Client: The target is a DUF4143 domain-containing protein from Bacillaceae, and its site mixes aromatic and aliphatic side chains with positive charges and exposed loop backbone. How does a minibinder cover the greasy parts without leaving the polar groups unpaired?

The target sequence is: MNRGYAGFYKGHYLRSSYEYAYAKYLDFYSIQWTYEEKVFDLGYKLYKPDFFFYDKDNKLEKIVEIKSRNKEAKDNARKSLNTIEEKYNIKCELISYEELLKIYNELPFSCYGLQKVLQNKKC

The starting binder, of 77 residues, is: DEEEEEEEEDLEEMSEELKEDGGDRGVFLMVMAILDDKENLSVKEIIAFLQEILDDTDSPRMKRFIRAVIKKIKAQQ

Folding the sequences together gives this model.
Amino acid sequence: MNRGYAGFYKGHYLRSSYEYAYAKYLDFYSIQWTYEEKVFDLGYKLYKPDFFFYDKDNKLEKIVEIKSRNKEAKDNARKSLNTIEEKYNIKCELISYEELLKIYNELPFSCYGLQKVLQNKKC
Amino acid sequence: DEEEEEEEEDLEEMSEELKEDGGDRGVFLMVMAILDDKENLSVKEIIAFLQEILDDTDSPRMKRFIRAVIKKIKAQQ
């Protein structure tokens, strides 16, 4: 088991710092999401994506998978998502480490937690 | 006694530089988001998340910063 990077967020046990960061970004913009709620039978395996998004009519609109920098993991995720798109006609996205960095670069800065670690005044 | 005081000053100066550097700002802000959420994460979870980012970043300055933050968090246990 590779639980070295998992953490709890709003009742979900997120499996990487990048999934954690993505969930916080979604919440900052008040985007509704659910986590690992469905398993898809791809034929060659069972696959459980990370994030699920529903439209105003409560129909599954989009699935997002978060992957870090590992090429094999990204390639495998892309194959799984392509299979979902073909079999179930659901829009699927893979968000890479680099895309997540761009998303975070635009967020407001906060140093509150850092100040507590450093025991200093404001950043 | 180690050279803890010099690292503490470096962290403050490093954070000011990192938050303004377009190449490092995204990674820096992910680290800040983890630290801001101390009420929701255990110390072990915080360290694990920071270690993952440390392993993945190509920036020597971010690596130095994250290592120093982890060290300081561990010292406060």
């Amino acid at each position: 088991m590779n639980r070295g990077y998992a953490g709890f967020y709003k009742g979900h046990y997120l499996r990487s710092s990048y999934e954690y960061a993505y969930a916080k970004y979604l919440d900052f913009y008040s985007i509704q999401w659910t986590y690992e709620e469905k398993v898809f039978d791809l034929g060659y395996k069972l696959y459980k994506p990370d994030f699920f998004f529903y439209d105003k009519d409560n129909k599954l609109e989009k699935i997002v998978e978060i992957k870090s920098r590992n090429k094999e993991a990204k390639d495998n995720a892309r194959k799984s998502l392509n299979t979902i798109e073909e079999k179930y006609n659901i829009k699927c996205e893979l968000i890479s480490y680099e895309e997540l960095l761009k998303i975070y670069n635009e967020l407001p800065f906060s140093c509150y937690g850092l100040q507590k670690v450093l025991q200093n005044k404001k950043c | 006694d180690e050279e803890e005081e010099e690292e503490e000053e470096d962290l403050e100066e490093m954070s000011e530089e990192l938050k303004e550097d377009g190449g490092d700002r995204g990674v820096f802000l992910m680290v800040m988001a983890i630290l801001d959420d101390k009420e929701n994460l255990s110390v072990k979870e915080i360290i694990a998340f920071l270690q993952e980012i440390l392993d993945d970043t190509d920036s020597p300055r971010m690596k130095r910063f994250i290592r120093a933050v982890i060290k300081k968090i561990k010292a406060q246990q």

Consultant: Every structure and binding outcome here is computed rather than measured. Initially, the binder's second helix lies against target Y20, K24, Y104 and F109, with binder M30 among Y18, A21, L100, L101 and Y104. The third helix covers target Y5, S17 and Y18, while the first and fourth reach the stretch around target L118. Each candidate is compared with the incumbent, the best design so far.

Client: What happens with E12->G in the binder's first helix and D37->E in its second?

Consultant: The prediction puts this candidate about level, so the starting design stays. Glycine gives up the hydrogen bond to target N120. E37 keeps the salt bridge to target K24 and reaches Y9, but no longer hydrogen-bonds to Y20. The whole pose shifts, which makes either replacement hard to judge.

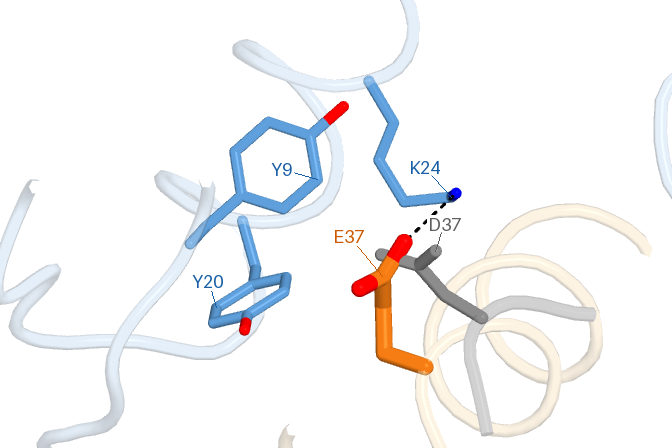
D37->E near target Y9, Y20 and K24, with the old side chain gray, the new one orange and target residues blue. The close-ups each come from a single predicted structure, whose polar contacts are dashed; a bond that most other predictions lack is treated as absent in the text.

Client: And L11->A in the first helix, with L29->M, M32->L and D36->E in the second?

Consultant: They come out roughly even in the prediction and are not kept. A11 loses target L118, L32 loses L114, and M29 exchanges N105 for L107. E36 trades hydrogen bonds to target S110 and G113 for a salt bridge with K24. Gains and losses may cancel.

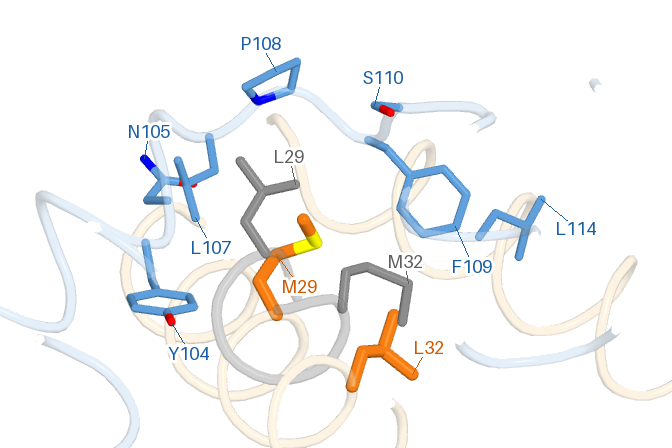
L29->M and M32->L beside target Y104, F109 and L114.

Client: How about L11->I and E12->M, neighbors in the first helix?

Consultant: The predicted standing hardly moves, and the incumbent remains. I11 rests on target L118 as leucine does. M12 joins it there, giving up the hydrogen bond to target N120, so a polar contact is exchanged for a greasy one with no evident profit.

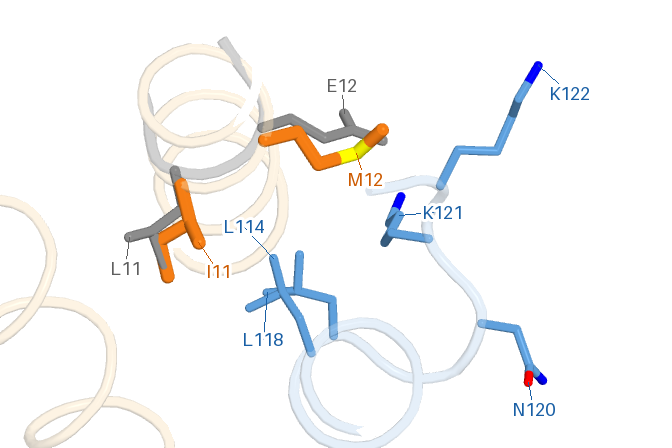
E12->M and L11->I near target L118 and N120.

Client: What of F28->L in the second helix and F49->M in the third?

Consultant: This candidate comes out ahead in the prediction and becomes the incumbent. L28 still meets target F109. M49 lets go of target Y5 and S16 but keeps A6, G7, S17 and Y20, and its backbone gains a hydrogen bond to S17. A flexible chain may settle here more easily than a rigid ring, though either replacement could be responsible.

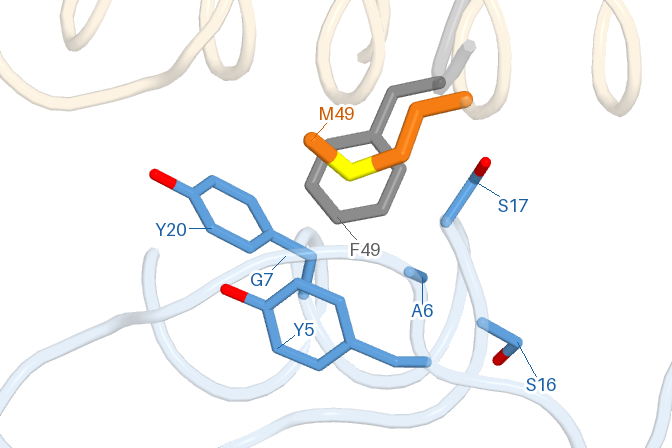
F49->M among target A6, G7, S17 and Y20.

Client: Suppose E12->L in the first helix comes with L35->A in the second?

Consultant: The pair falls behind in the prediction and is dropped. Binder E12 now only grazes target Q115, whereas leucine reaches L114 and L118. Alanine at 35, however, nearly loses target V117, and binder A33 leaves Y112. Weaker packing along the second helix may outweigh what L12 adds.

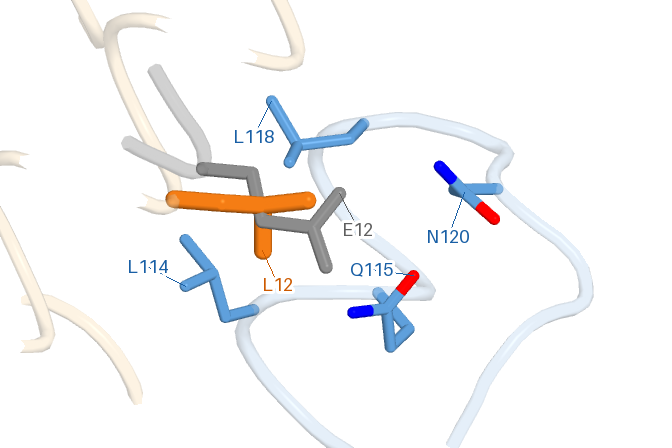
E12->L near target L114, Q115 and L118.

Client: What about two amides, L29->Q in the second helix and E52->Q in the third?

Consultant: The prediction places them behind the incumbent, which stays. Q29 remains against target Y104 and F109 and adds hydrogen bonds to the backbone of Y104 and L107. Q52 preserves the bonds to target S17 and picks up Y5. Both look reasonable locally, but binder R25 loses its bond to target L107, and L35 leaves V117. The cause is unclear.

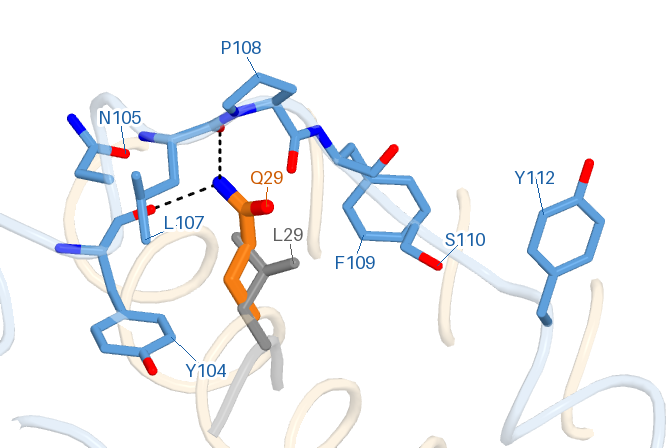
L29->Q beside target Y104, L107 and F109.

Client: And L29->M with L41->F, in the loop after the second helix?

Consultant: That also comes out behind in the prediction, so neither is carried forward. M29 retains target Y104 and F109 but loses L107. F41 stays on target Y20 while moving from G7 to F8. The added aromatic contact apparently does not compensate for looser packing elsewhere.

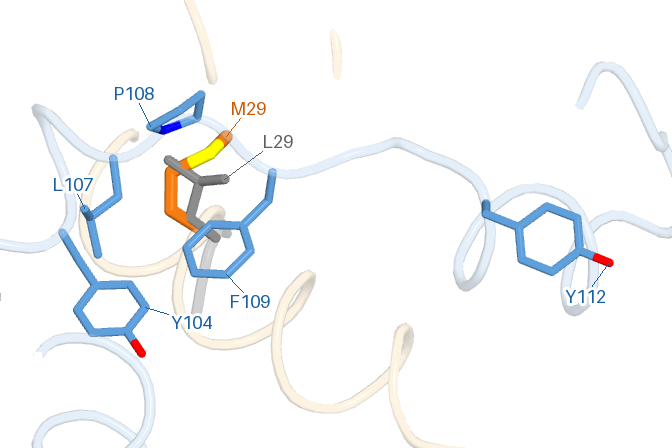
L29->M near target Y104, L107 and F109.

Client: How do L11->Y in the first helix and E52->D in the third fare?

Consultant: They land far behind in the prediction and are discarded. Y11 still touches target L118. Aspartate, a carbon shorter than glutamate, keeps a hydrogen bond to the target's S17 side chain but loses the one to its backbone, and swaps packing on Y18 for a backbone bond. Binder D36 also loses its salt bridge to target K24. Reach at 52 probably matters, although the bulky tyrosine could share the blame.

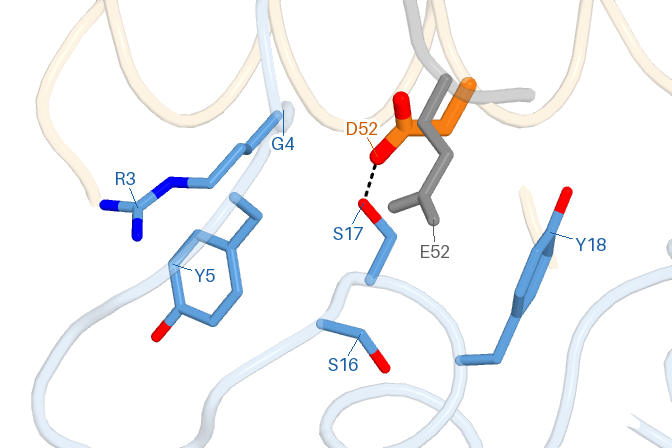
E52->D beside target S16, S17 and Y18.

Client: What if L29->Q is paired with D36->E, both in the second helix?

Consultant: This combination comes out ahead in the prediction, making it the new incumbent. Q29 lies against target Y104 and F109 as leucine does, while hydrogen-bonding to the backbone of L107, P108 and S110. An amide on a hydrocarbon stem can serve both needs. E36 keeps target K24 and Y112, and binder K38 and E39 now reach K116. Both replacements appear in earlier candidates that bring no gain, so context seems to matter.

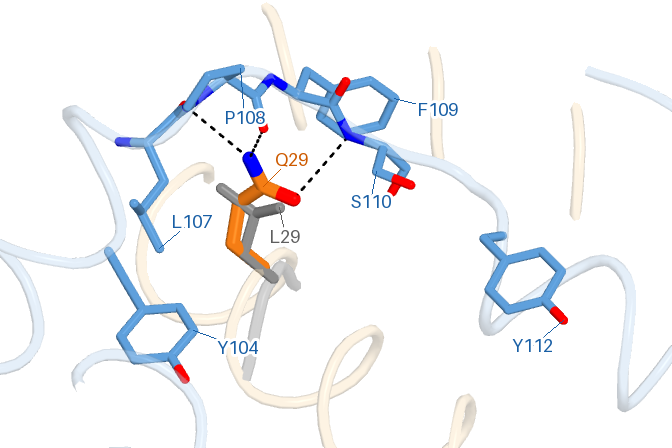
L29->Q beside target Y104 and the loop from L107 to S110.

Client: What follows from E12->P in the first helix and K72->Q in the fourth?

Consultant: The prediction leaves this candidate far behind, and the incumbent holds. Position 12 loses target L118, and proline, lacking a backbone NH, may disturb the helix. Q72 gives up lysine's packing on target V117 and only brushes K121. Binder E39 also loses its salt bridge to target K116, so the grip on this whole stretch seems to loosen.

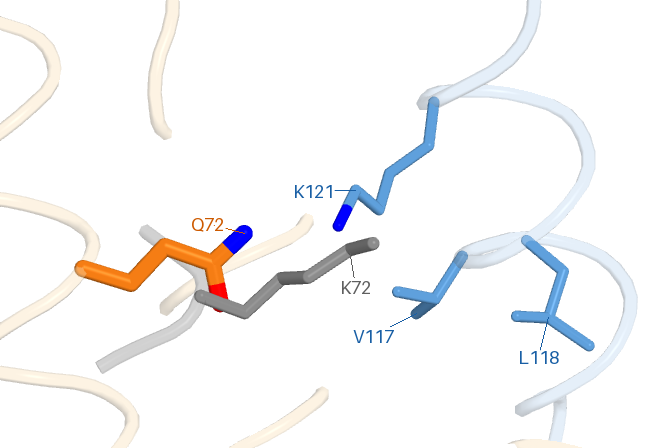
K72->Q near target V117, L118 and K121.

Client: And I34->V in the second helix, with D58->Y in the loop after the third?

Consultant: Far behind in the prediction as well, so both are left out. Valine loses isoleucine's faint contact with target S17 and Y20. Y58 lies against target R69 and hydrogen-bonds to it, but cannot form aspartate's salt bridge. The missing charge is a plausible cause, though the smaller valine may also support the binder's fold less well.

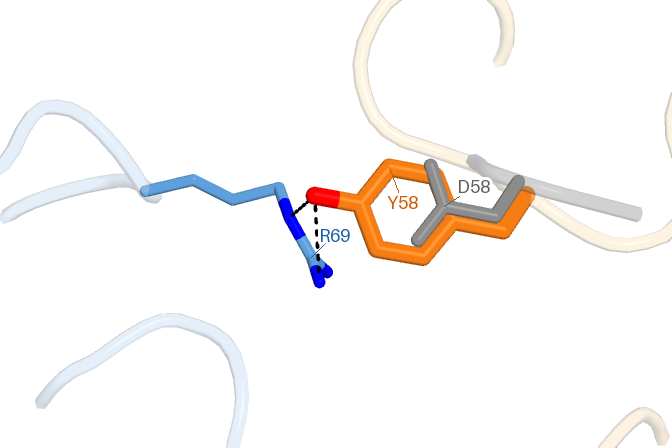
D58->Y next to target R69.

Client: How about R25->Q in the second helix and E45->H in the third?

Consultant: The incumbent stays, because these come out behind in the prediction. Arginine bonds to the backbone of target N105 and L107 and leans on F109, whereas glutamine keeps only N105. H45 scarcely meets target G7, which glutamate rests against. Arginine's length and multiple donors probably suit that loop better.

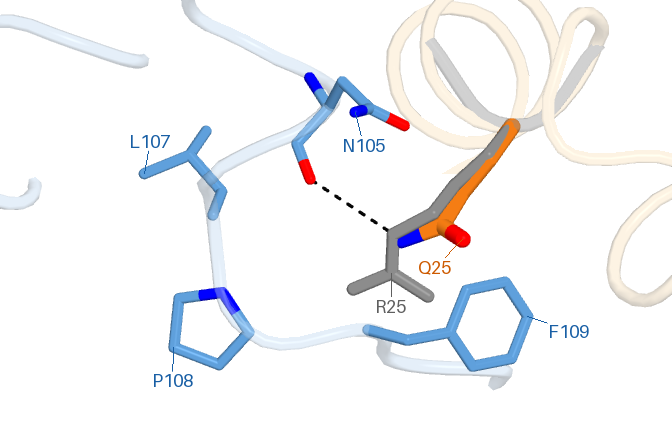
R25->Q near target N105, L107 and F109.

Client: What do M32->A in the second helix and D58->E in the loop do?

Consultant: They finish about level in the prediction and are not adopted. A32 loses target C111 and G113 but keeps L114, which binder L28 and L35 now also touch, perhaps compensating. E58 preserves the salt bridge to target R69, consistent with charge mattering more than length there.

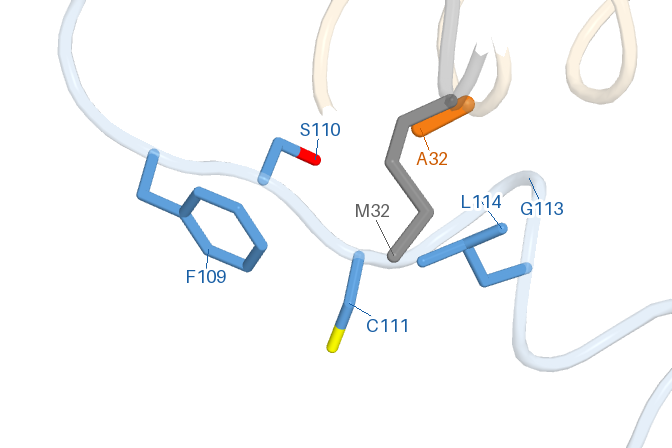
M32->A near target C111, G113 and L114.

Client: And V27->I in the second helix, with L41->N in the loop?

Consultant: The prediction shows no real difference, so nothing changes. I27 contacts target L101 just as valine does. N41 stays against target G7 and F8, replacing leucine's packing on Y20 with hydrogen bonds to Y20 and the F8 backbone. This spot seems to accept polar contacts too.

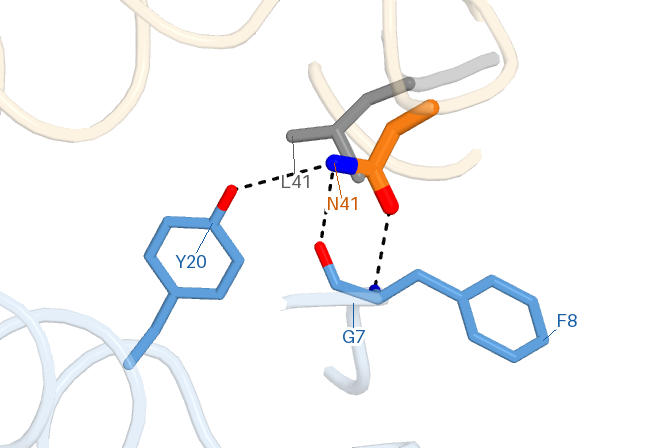
L41->N among target G7, F8 and Y20.

Client: What about D37->E in the second helix with L41->W?

Consultant: Again the predicted result is about even, and the incumbent is retained. E37 reproduces aspartate's hydrogen bond to target Y20 and salt bridge to K24. W41 covers target G7 and Y20 and bonds to the F8 backbone. Binder M30 loses target L100 and A33 loses Y104, possibly offsetting any benefit from the larger ring.

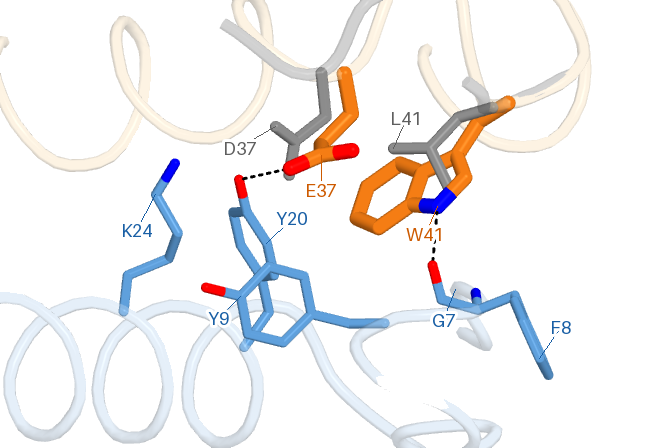
D37->E and L41->W near target G7, F8, Y20 and K24.

Client: Take E4->Q and E12->L in the first helix, E39->D in the second and E52->Q in the third. What then?

Consultant: Together they come out ahead in the prediction and form the new incumbent. L12 extends the contact at target L118 to K121, K122 and C123, while binder E8 gains a hydrogen bond to the Q119 backbone. Q4, previously out of contact, skims target Q119 and N120. D39 keeps the salt bridge to target K116, and Q52 keeps the S17 bonds while adding Y5. Better engagement of the target's tail is a plausible explanation, but no single replacement earns the credit, and L12 and Q52 each appear earlier in a losing pair.

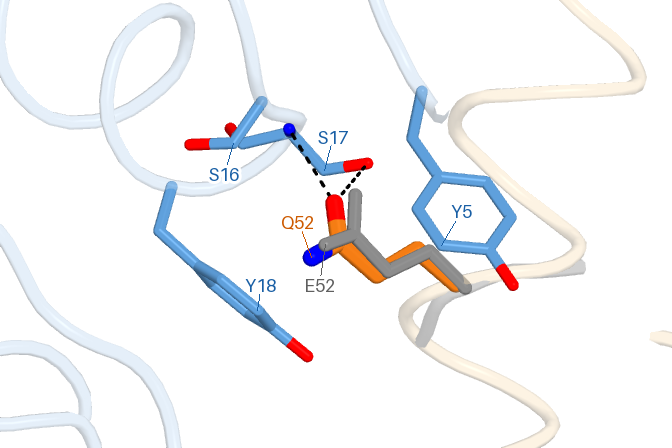
E52->Q beside target Y5, S17 and Y18.

Client: How do E8->Y in the first helix and D55->E in the third compare?

Consultant: They trail in the prediction and are set aside. E55 keeps the hydrogen bond to target Y5. Y8 touches target Q115, L118 and N120 but forfeits glutamate's bonds to the backbone of Q119, N120 and K121, and binder L12 slips off L118 and K121. A carboxylate can gather neighboring backbone NH groups in a way tyrosine cannot, which likely explains the decline.

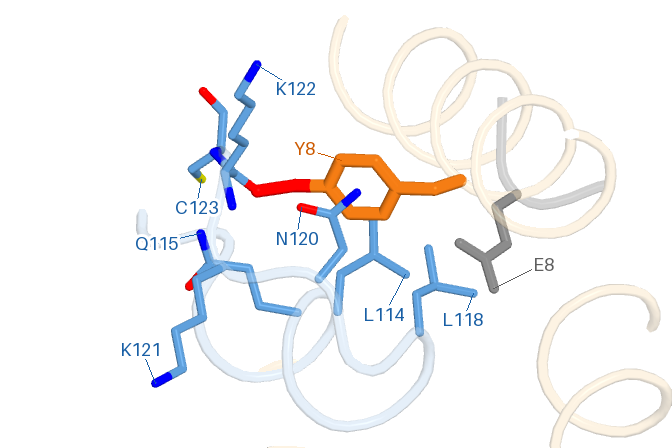
E8->Y near target Q115, L118, N120 and K121.

Client: And K38->T in the second helix with D56->Q in the third?

Consultant: This candidate comes out far behind in the prediction, leaving the incumbent in place. T38 exchanges packing on target K116 for a hydrogen bond. Q56 still meets target Y18 and Y97, but loses the hydrogen bond to Y18 and the packing on R69, and removes a negative charge near that arginine. Binder E8 also loses target Q119, so the damage may extend beyond either position.

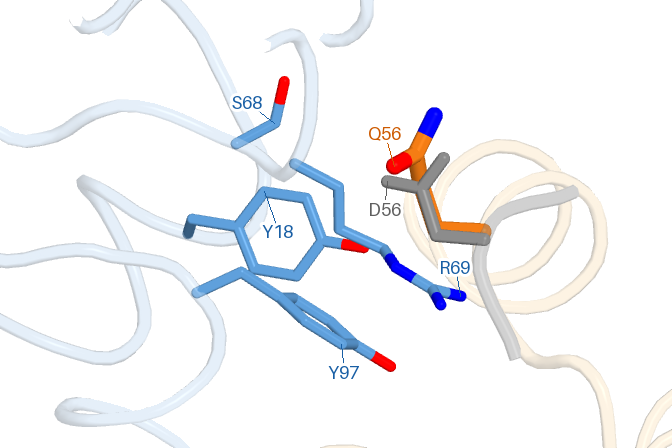
D56->Q among target Y18, R69 and Y97.

Client: Which design is best overall?

Consultant: The one carrying E4->Q, E12->L, F28->L, L29->Q, D36->E, E39->D, F49->M and E52->Q. It comes out far ahead of the start in the prediction, with a confidently modelled interface.

Its sequence is: DEEQEEEEEDLLEMSEELKEDGGDRGVLQMVMAILEDKDNLSVKEIIAMLQQILDDTDSPRMKRFIRAVIKKIKAQQ

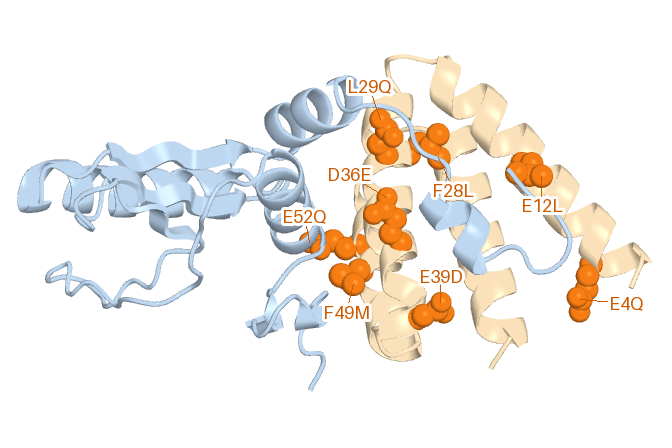
The final complex, with the target pale blue, the binder pale orange and side chains that differ from the start as orange spheres.

Client: So what does this target want from a binder?

Consultant: The predictions favor a hydrophobic center with well-placed polar groups around it. Binder M30 and I53, never varied, cover the region around target Y18. L28 meets target F109, M49 meets Y20, L35 and K72 meet V117, and L12 lies along the tail. Exposed target backbone is matched by binder E8 at Q119 to K121, R25 and Q29 around L107, and a side chain of glutamine or glutamate length at 52 for S17. Binder acids at 36 and 37 pair with target K24, at 39 with K116, and at 58 with R69, while D56 bonds to Y18.

Binder positions 27, 32 and 41 appear more tolerant, although phenylalanine at 41 belongs to a losing pair. The predictions discourage shortening 25, 35 or 52, removing the acid at 8, 56 or 58, and putting proline in the first helix. Since replacements always come in groups here, each preference remains an inference.